# Mutating an antibody Fv against a bacteriocin transport accessory protein

The target is a bacteriocin transport accessory protein from Erysipelotrichales: MRLRYKWLTVLLLALCCGCQAHRAKAEVKEVTIYDVAAMVEEKQSFVVVLTQSMCSSCKDFKTMLSTWEPSQDTILYVVKLEEAAQQEGIVKELFPDFYATPGIYYLKKGAVSDRFSASDYRSCTEAFTAWIKKHE

The starting Fv, with heavy (HC) and light (LC) chains each numbered sequentially: VH: QVQLQQSDAELVKPGASVKISCKASGYTSTTIFIHWVKQKPEQGLEWIGYIFLLFNRPKYNEKFKGKATLTADKSSSTAYMQLNSLTSEDSAVYFCKMYTEQYWGQGTTLTVSS VL: DIVMTQSQKFMSTSLGNRVSVTCKASQNGNQTDAWFQQKPGQSPKTLIYSDGDLASGVPDRFTGSGSGTDFTLTINNVQSEDLAEYFCQQRYFPRLTFGGGTKLEIK

Predicted complex (target, then binder):
């Protein structure tokens, strides 16, 4: 088995830290929906968070993330959806079941593989951590 | 069968600009990204950027911002790279490529010479 | 920025042998997903992409492997047509970085 999955490679980085324990980190990278399309075309595996500015659940999730300590090094690609992009149809093409923010998806080799949702995004730390861990 | 056909070799003077084309054919996808890659003799490959053909939206390697301008014409399925303020450091073979399905253009040789 | 280093610029082997081309990323990462072959005067050809997948039409005697910062392209049963330069690539969005290349000769 090759250890090229992003989650597995992050775990290997933690094991390579020698005498000092590596603390897993969350990196939030703001990208556009068109950047997501590029990663899909490249058949990457990654987590994406679709947000918009007038979204209270997105605010709650962002608050949870501000203190979130992942079990492994994790990159979250965050999109602030624009009205024009939604009207162009690219969001629907990439995420056919999307209808409300936050849209939290795991893509495996360019295909939507799983979706995370919570009843309360401010207090979803354990559920989200388990969901991330499920995806190697 | 997907093909990427690039424009012919160019011989230009320092300070000039050049526009290299890459015409895509035979694809069926609507999500087409054309990447541009520079290769100098005895040097490796450098990624310049990509363009989302359908929406004419580029992304650049920071090193090439200001040097390269990427555009696309959906109606002709053609991507363009313009290189400005040419110097001898810009002399190279420039490839376009699609990431999916391993299609590379044949390359366009640019020679910048006085 | 991630630097991809192929420490052996030149390798020599014999027909039928197994050869390994190595690539090292400057950061412990998960982003080396591609290997390319380039013959003189030709465009590069993708061999390995996306988590070790073989590109269409590439013989299965090519395999990609790696962990952490160390990545390897293995060529089993080297054929005369494998005489080329080999480049690794890593993607860490938005950056795409190539290794310096390894030239394979047959003696």
């Amino acid at each position: 088995m090759r250890l090229r999955y992003k989650w597995l490679t992050v775990l290997l980085l933690a094991l390579c830290c020698g005498c000092q324990a590596h603390r897993a980190k969350a990196e939030v990278k703001e990208v556009t929906i068109y950047d997501v399309a590029a990663m899909v075309e490249e058949k990457q595996s990654f987590v994406v968070v679709l947000t918009q500015s007038m979204c209270s659940s997105c605010k709650d999730f962002k608050t949870m993330l501000s203190t979130w300590e992942p079990s492994q090094d994790t990159i979250l690609y965050v999109v602030k959806l624009e009205e024009a992009a939604q009207q162009e149809g690219i969001v629907k093409e990439l995420f056919p079941d999307f209808y409300a923010t936050p849209g939290i998806y795991y893509l495996k080799k360019g295909a939507v593989s799983d979706r995370f949702s919570a009843s309360d995004y401010r207090s979803c730390t354990e559920a989200f951590t388990a969901w991330i861990k499920k995806h190697e | 069968q997907v093909q990427l056909q690039q424009s012919d070799a160019e011989l230009v003077k320092p300070g000039a600009s050049v526009k290299i084309s890459c015409k895509a054919s035979g694809y069926t996808s609507t999500t087409i990204f054309i990447h541009w890659v520079k290769q100098k003799p005895e040097q490796g490959l450098e990624w310049i950027g990509y363009i989302f053909l359908l929406f004419n939206r580029p992304k650049y390697n920071e090193k090439f911002k200001g040097k390269a301008t990427l555009t696309a014409d959906k109606s002709s399925s053609t991507a363009y790279m313009q290189l400005n303020s040419l110097t001898s450091e810009d002399s190279a073979v420039y490839f376009c490529k699609m990431y999916t399905e391993q299609y590379w253009g044949q390359g366009t040789t640019l020679t910048v010479s006085s | 920025d991630i630097v991809m280093t192929q420490s052996q610029k030149f390798m020599s082997t014999s027909l039928g042998n197994r050869v390994s081309v190595t690539c090292k990323a400057s950061q412990n990462g998960n982003q080396t997903d591609a290997w390319f072959q380039q013959k003189p005067g030709q465009s590069p050809k993708t061999l390995i992409y996306s988590d070790g997948d073989l590109a269409s039409g590439v013989p299965d005697r090519f395999t990609g492997s790696g962990s952490g910062t160390d990545f390897t392209l293995t060529i089993n049963n080297v054929q005369s047509e494998d005489l080329a330069e080999y480049f690794c690539q890593q993607r860490y969005f938005p950056r795409l970085t190539f290794g310096g290349g390894t030239k394979l000769e047959i003696k």

Every structure and effect described here comes from computational prediction, not measurement.

## Trial 1: HC threonine 31 to tyrosine

Of the starting design and this variant, the better predicted binder is the variant, which becomes the incumbent. The threonine only grazes target Glu41 and Glu93. Tyrosine packs against target Ile90 and Glu93 and hydrogen-bonds to the latter, while HC Thr100 gains packing on target Glu41. The longer, hydroxyl-tipped side chain probably spans a gap that threonine cannot.

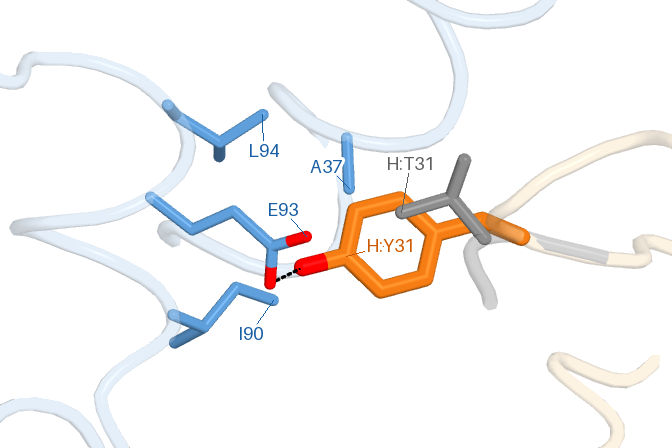
HC threonine 31 to tyrosine, with the old side chain gray, the new one orange, and target Ala37, Ile90, Glu93 and Leu94 blue. Throughout, dashed lines are the polar contacts of just the one model drawn; the text goes by what most predictions agree on, which may be fewer bonds.

## Trial 2: LC phenylalanine 93 to valine

This mutation greatly weakens predicted binding. The phenylalanine lies against target Val31, Asp35 and Met39, and its backbone hydrogen-bonds to target Lys29. With valine, the Fv cannot be placed reliably. A short, branched side chain may fail to replace the ring's packing while still restricting the loop.

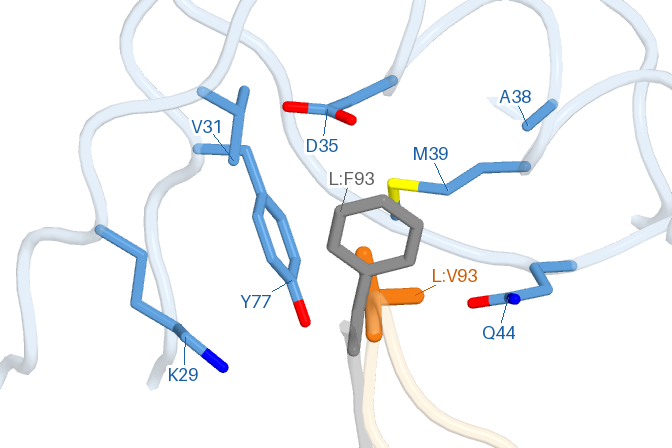
LC phenylalanine 93 to valine, near target Lys29, Val31, Asp35 and Met39.

## Trial 3: HC phenylalanine 33 to histidine; LC glutamine 31 to threonine, proline 94 to aspartate

With these mutations, the Fv is expected to hold the target far less firmly, and no dependable pose emerges. In the incumbent, HC Phe33 covers target Ala37, Ala38 and Glu41, LC Gln31 meets target Gln44, and LC Pro94 brushes target Lys29. Polar histidine may suit the alanine patch poorly, but its effect is not isolated.

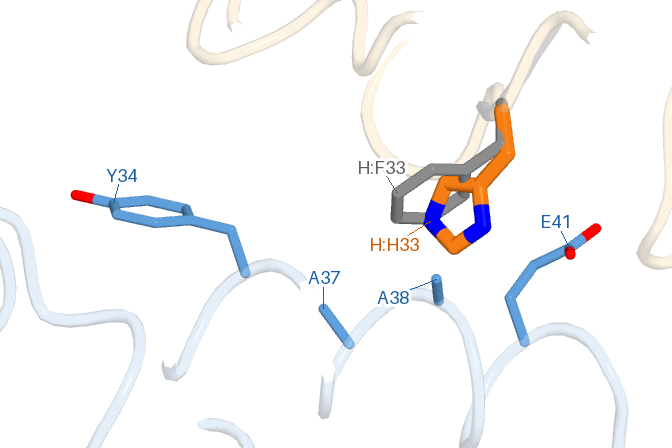
HC phenylalanine 33 to histidine, overlaid on the incumbent's pose, near target Ala37, Ala38 and Glu41.

## Trial 4: LC arginine 91 to lysine

Between the incumbent and the lysine variant, the incumbent is by far the better predicted binder. Arginine packs against target Glu42 and forms a salt bridge with it. Lysine touches target Glu42 and Gln44 but makes no bridge here. Charge alone seems insufficient, perhaps because arginine reaches farther and offers more hydrogen bonds.

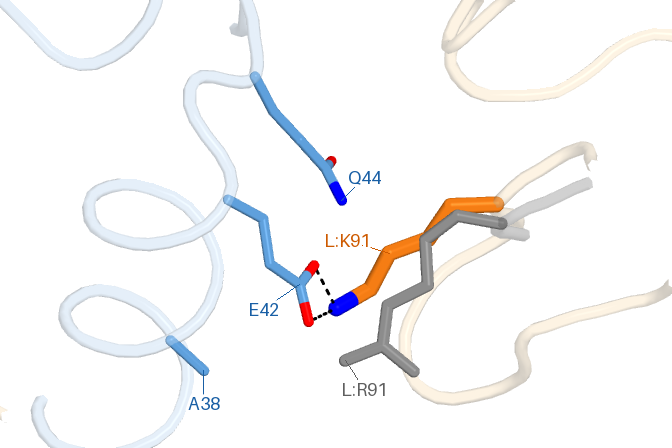
LC arginine 91 to lysine, near target Ala38, Glu42 and Gln44.

## Trial 5: HC phenylalanine 52 to leucine, tyrosine 99 to phenylalanine; LC serine 50 to aspartate, tyrosine 92 to arginine

Together these sharply weaken computed binding and leave the pose uncertain. Beforehand, HC Phe52 rests on target Tyr34, Ala37 and Ile90, HC Tyr99 meets target Glu42, and LC Tyr92 hydrogen-bonds to target Glu27. LC Ser50 skims target Glu42, which might repel an aspartate. Any of the four could be responsible.

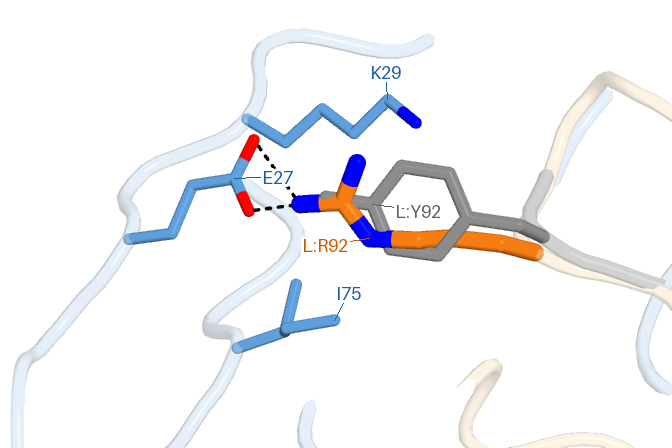
LC tyrosine 92 to arginine, near target Glu27, Lys29 and Ile75.

## Trial 6: HC phenylalanine 55 to proline

With proline, the modelled hold on the target is much looser, and no reliable pose remains. Phenylalanine packs against target Tyr34, Glu88 and Ile90. Proline removes the aromatic ring and constrains the backbone, so both lost packing and a distorted CDR-H2 loop are plausible causes.

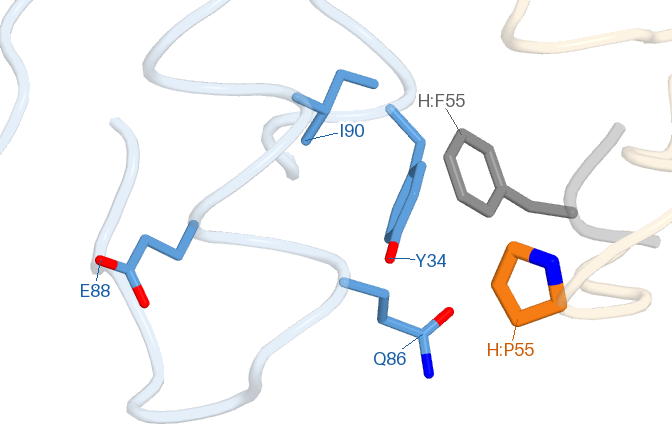
HC phenylalanine 55 to proline, near target Tyr34, Glu88 and Ile90.

## Trial 7: HC arginine 57 to histidine, proline 58 to alanine; LC phenylalanine 93 to glycine

Of the two designs, the variant is predicted to bind better, and all three mutations carry forward. HC His57 keeps arginine's packing on target Tyr34, and HC position 58 makes no steady contact either way. LC Gly93 trades the phenylalanine's contacts for backbone hydrogen bonds to target Gln44 and Tyr77.

Elsewhere, HC His35 gains a hydrogen bond to target Glu42, and HC Tyr50 and Lys59 add contacts with target Asp35, although HC Phe52 leaves target Ala37 and Ile90. Glycine may let the loop settle as valine cannot, but the gain belongs to the set.

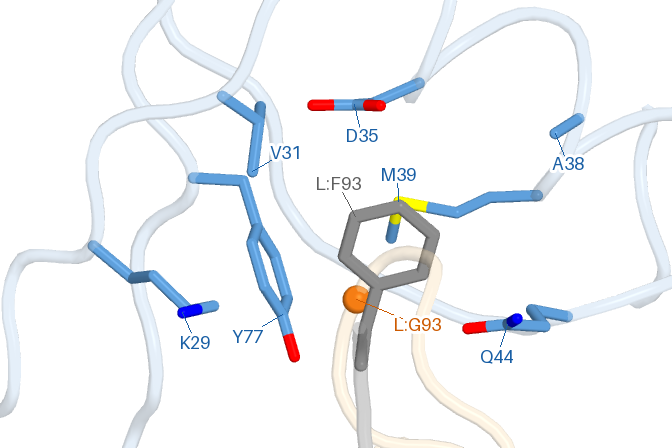
LC phenylalanine 93 to glycine, near target Val31, Met39, Gln44 and Tyr77.

## Trial 8: HC phenylalanine 52 to leucine, phenylalanine 55 to tyrosine; LC tyrosine 92 to aspartate

This combination greatly weakens predicted binding. Both HC positions keep their partners, including target Tyr34. LC Asp92 exchanges tyrosine's contacts with target Glu27, Lys29 and Ile75 for a salt bridge to that lysine. The pose shifts, breaking the hydrogen bond from LC Asn28 to target Asp73 and the bridge from LC Asp53 to target Lys109. The contacts do not reveal which mutation drives this.

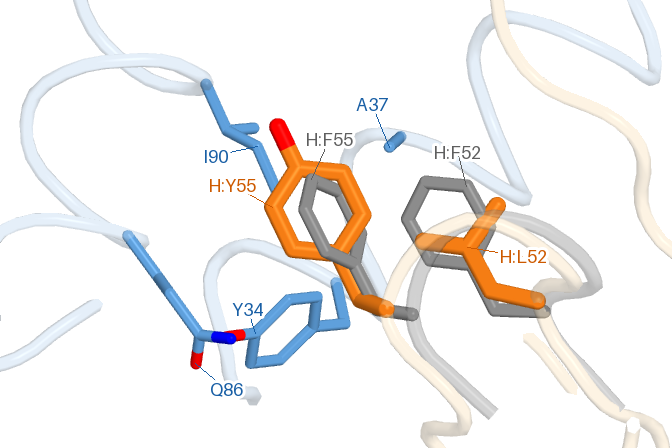
HC phenylalanine 55 to tyrosine and phenylalanine 52 to leucine, near target Tyr34, Gln86 and Ile90.

## Trial 9: HC tyrosine 50 to leucine, phenylalanine 55 to leucine, histidine 57 to methionine; LC asparagine 28 to arginine

So mutated, the Fv is predicted to grip far less firmly, with no trustworthy pose. In the incumbent, HC Tyr50 hydrogen-bonds to target Asp35, HC Phe55 and His57 lean on target Tyr34, and LC Asn28 bonds to target Asp73. Losing three rings and the tyrosine hydroxyl at once plausibly undermines both packing and polar anchoring.

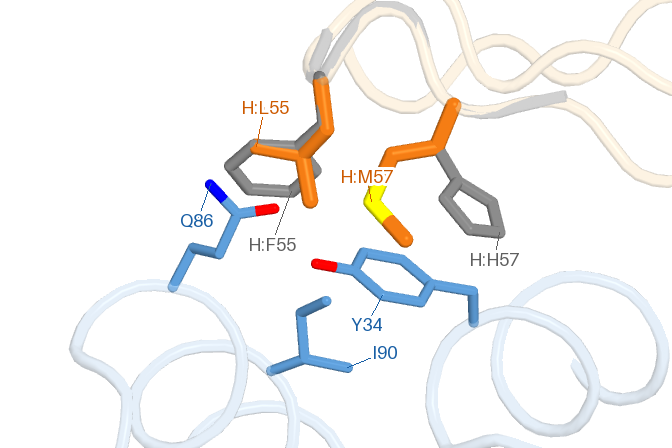
HC phenylalanine 55 to leucine and histidine 57 to methionine, overlaid on the incumbent's pose, near target Tyr34, Gln86 and Ile90.

## Trial 10: HC phenylalanine 33 to arginine; LC glutamine 27 to histidine, serine 50 to tyrosine, tyrosine 92 to histidine

The better computed binder of this pair is the incumbent. HC Arg33 forms salt bridges with target Glu41 and Glu42 but gives up phenylalanine's packing on target Ala37. LC His92 loses tyrosine's contacts, while LC positions 27 and 50 remain marginal. The pose shifts, costing HC His35 and Tyr50 the hydrogen bonds gained in trial 7. The new bridges apparently do not repay these losses.

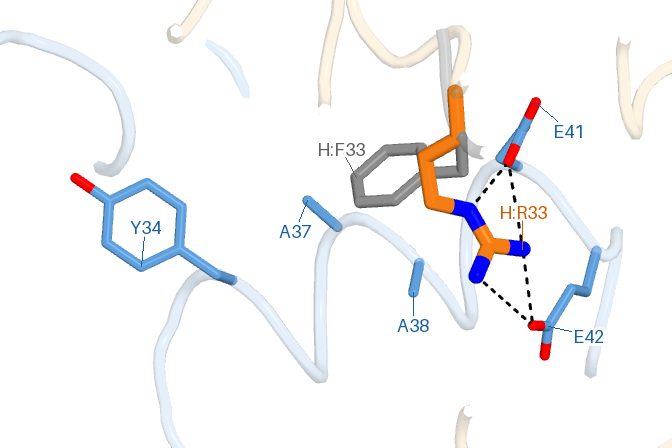
HC phenylalanine 33 to arginine, near target Ala37, Glu41 and Glu42.

## Trial 11: HC phenylalanine 33 to leucine; LC aspartate 53 to glycine, glycine 93 to aspartate, proline 94 to leucine

These mutations severely weaken modelled binding, leaving the pose unresolved. They remove the ring over target Ala37 and Ala38, the charge paired with target Lys109, and the proline against target Asp35. LC Asp93 may also hinder the backbone's approach to target Gln44 and Tyr77. These possible causes cannot be separated.

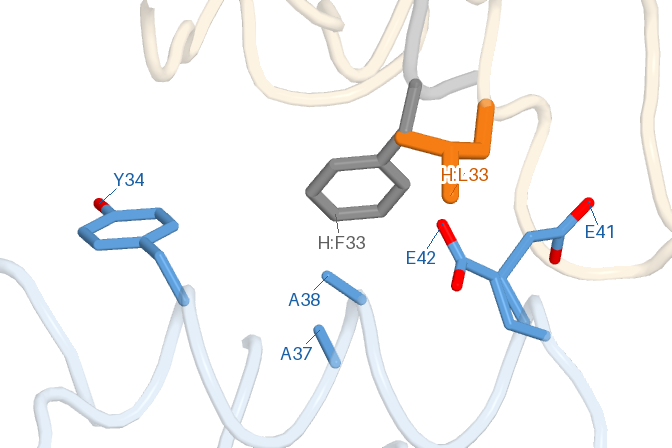
HC phenylalanine 33 to leucine, near target Ala37, Ala38 and Glu41.

## Trial 12: HC leucine 53 to isoleucine, tyrosine 99 to glutamine; LC threonine 32 to asparagine, tyrosine 92 to aspartate

With these four, the Fv is expected to hold the target more firmly, and all carry forward. HC Gln99 packs against target Glu42 and LC Asn32 against target Gln44, where their predecessors make only glancing contacts. LC Asp92 again swaps tyrosine's contacts for a bridge to target Lys29. HC position 53 still lacks steady contact, and HC Tyr31 loses target Ile90.

Since LC Asp92 also appears in trial 8, that loss may stem from HC positions 52 and 55, unless the companion mutations here compensate for the aspartate.

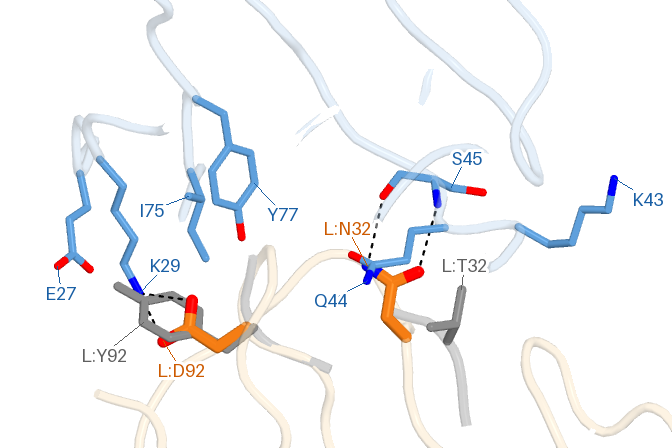
LC tyrosine 92 to aspartate and threonine 32 to asparagine, near target Glu27, Lys29 and Gln44.

## Trial 13: HC tyrosine 50 to leucine; LC serine 50 to aspartate, aspartate 53 to serine

Of incumbent and variant, the predictions strongly prefer the incumbent, and the variant has no convincing pose. Neither LC residue steadily touches the target beforehand, whereas HC Tyr50 hydrogen-bonds to the side chain and backbone of target Asp35. Leucine's side chain cannot do this, making it the likeliest cause, though not an isolated one.

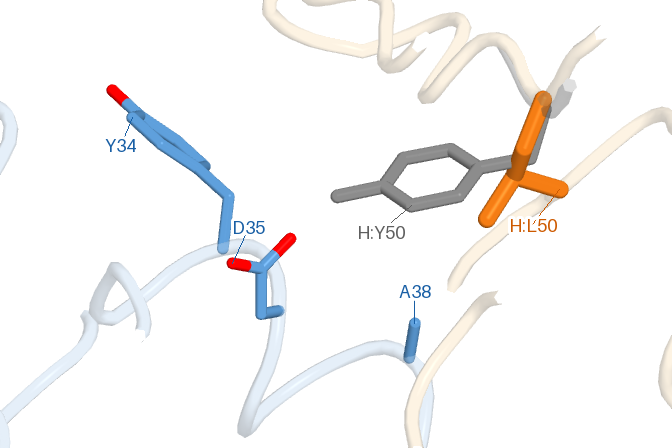
HC tyrosine 50 to leucine, near target Tyr34, Asp35 and Ala38.

## Trial 14: LC aspartate 53 to asparagine, arginine 91 to lysine, glycine 93 to leucine

This set greatly weakens predicted binding. LC Lys91 bridges to target Glu42 but loses arginine's hydrogen bond to that residue's backbone. LC Leu93 packs against target Val31, Met39 and Tyr77 at the expense of glycine's backbone bonds, and LC position 53 remains without steady contact. As the pose shifts, HC His35 and Tyr50 again lose hydrogen bonds, suggesting that this polar network matters more than added packing.

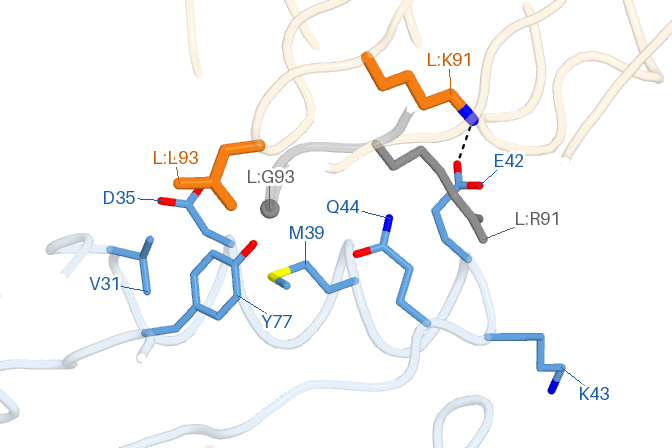
LC glycine 93 to leucine and arginine 91 to lysine, near target Met39, Glu42, Gln44 and Tyr77.

## What this target wants

The best design combines trials 1, 7 and 12 and has a confidently modelled interface, with far better predicted binding than the start: VH: QVQLQQSDAELVKPGASVKISCKASGYTSTYIFIHWVKQKPEQGLEWIGYIFILFNHAKYNEKFKGKATLTADKSSSTAYMQLNSLTSEDSAVYFCKMQTEQYWGQGTTLTVSS VL: DIVMTQSQKFMSTSLGNRVSVTCKASQNGNQNDAWFQQKPGQSPKTLIYSDGDLASGVPDRFTGSGSGTDFTLTINNVQSEDLAEYFCQQRDGPRLTFGGGTKLEIK

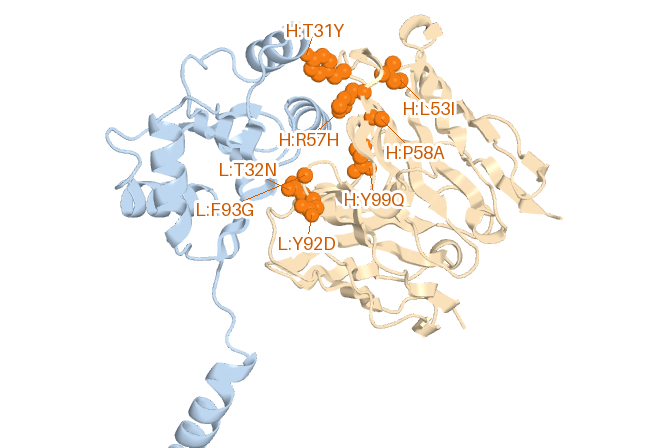
The final complex, with the target pale blue, the binder pale orange and the mutated side chains as orange spheres.

Along the target helix from Tyr34 to Glu42, the predictions favor rings. HC Phe33 covers the alanines, HC Phe52, Phe55 and His57 gather around target Tyr34, and HC Tyr31 reaches across to target Glu93. They also favor polar partners for the helix's acids: HC Tyr50 and Lys59 for target Asp35, and HC His35, HC Gln99 and LC Arg91 for target Glu42.

Beside the helix, the favored design uses the backbone of LC Gly93 to reach target Gln44 and Tyr77. LC Asn32 and Asn28 meet target Gln44 and Asp73, and the acidic LC Asp92 and Asp51 pair with target Lys29 and Lys109, respectively.

Single mutations give the clearest predicted guidance: prefer tyrosine to threonine at HC 31, and avoid proline at HC 55, lysine at LC 91 and valine at LC 93. More tentatively, the combined trials disfavor replacing the aromatics at HC 33, 50, 52 and 55, or gaining a local contact at the cost of the wider hydrogen-bond network.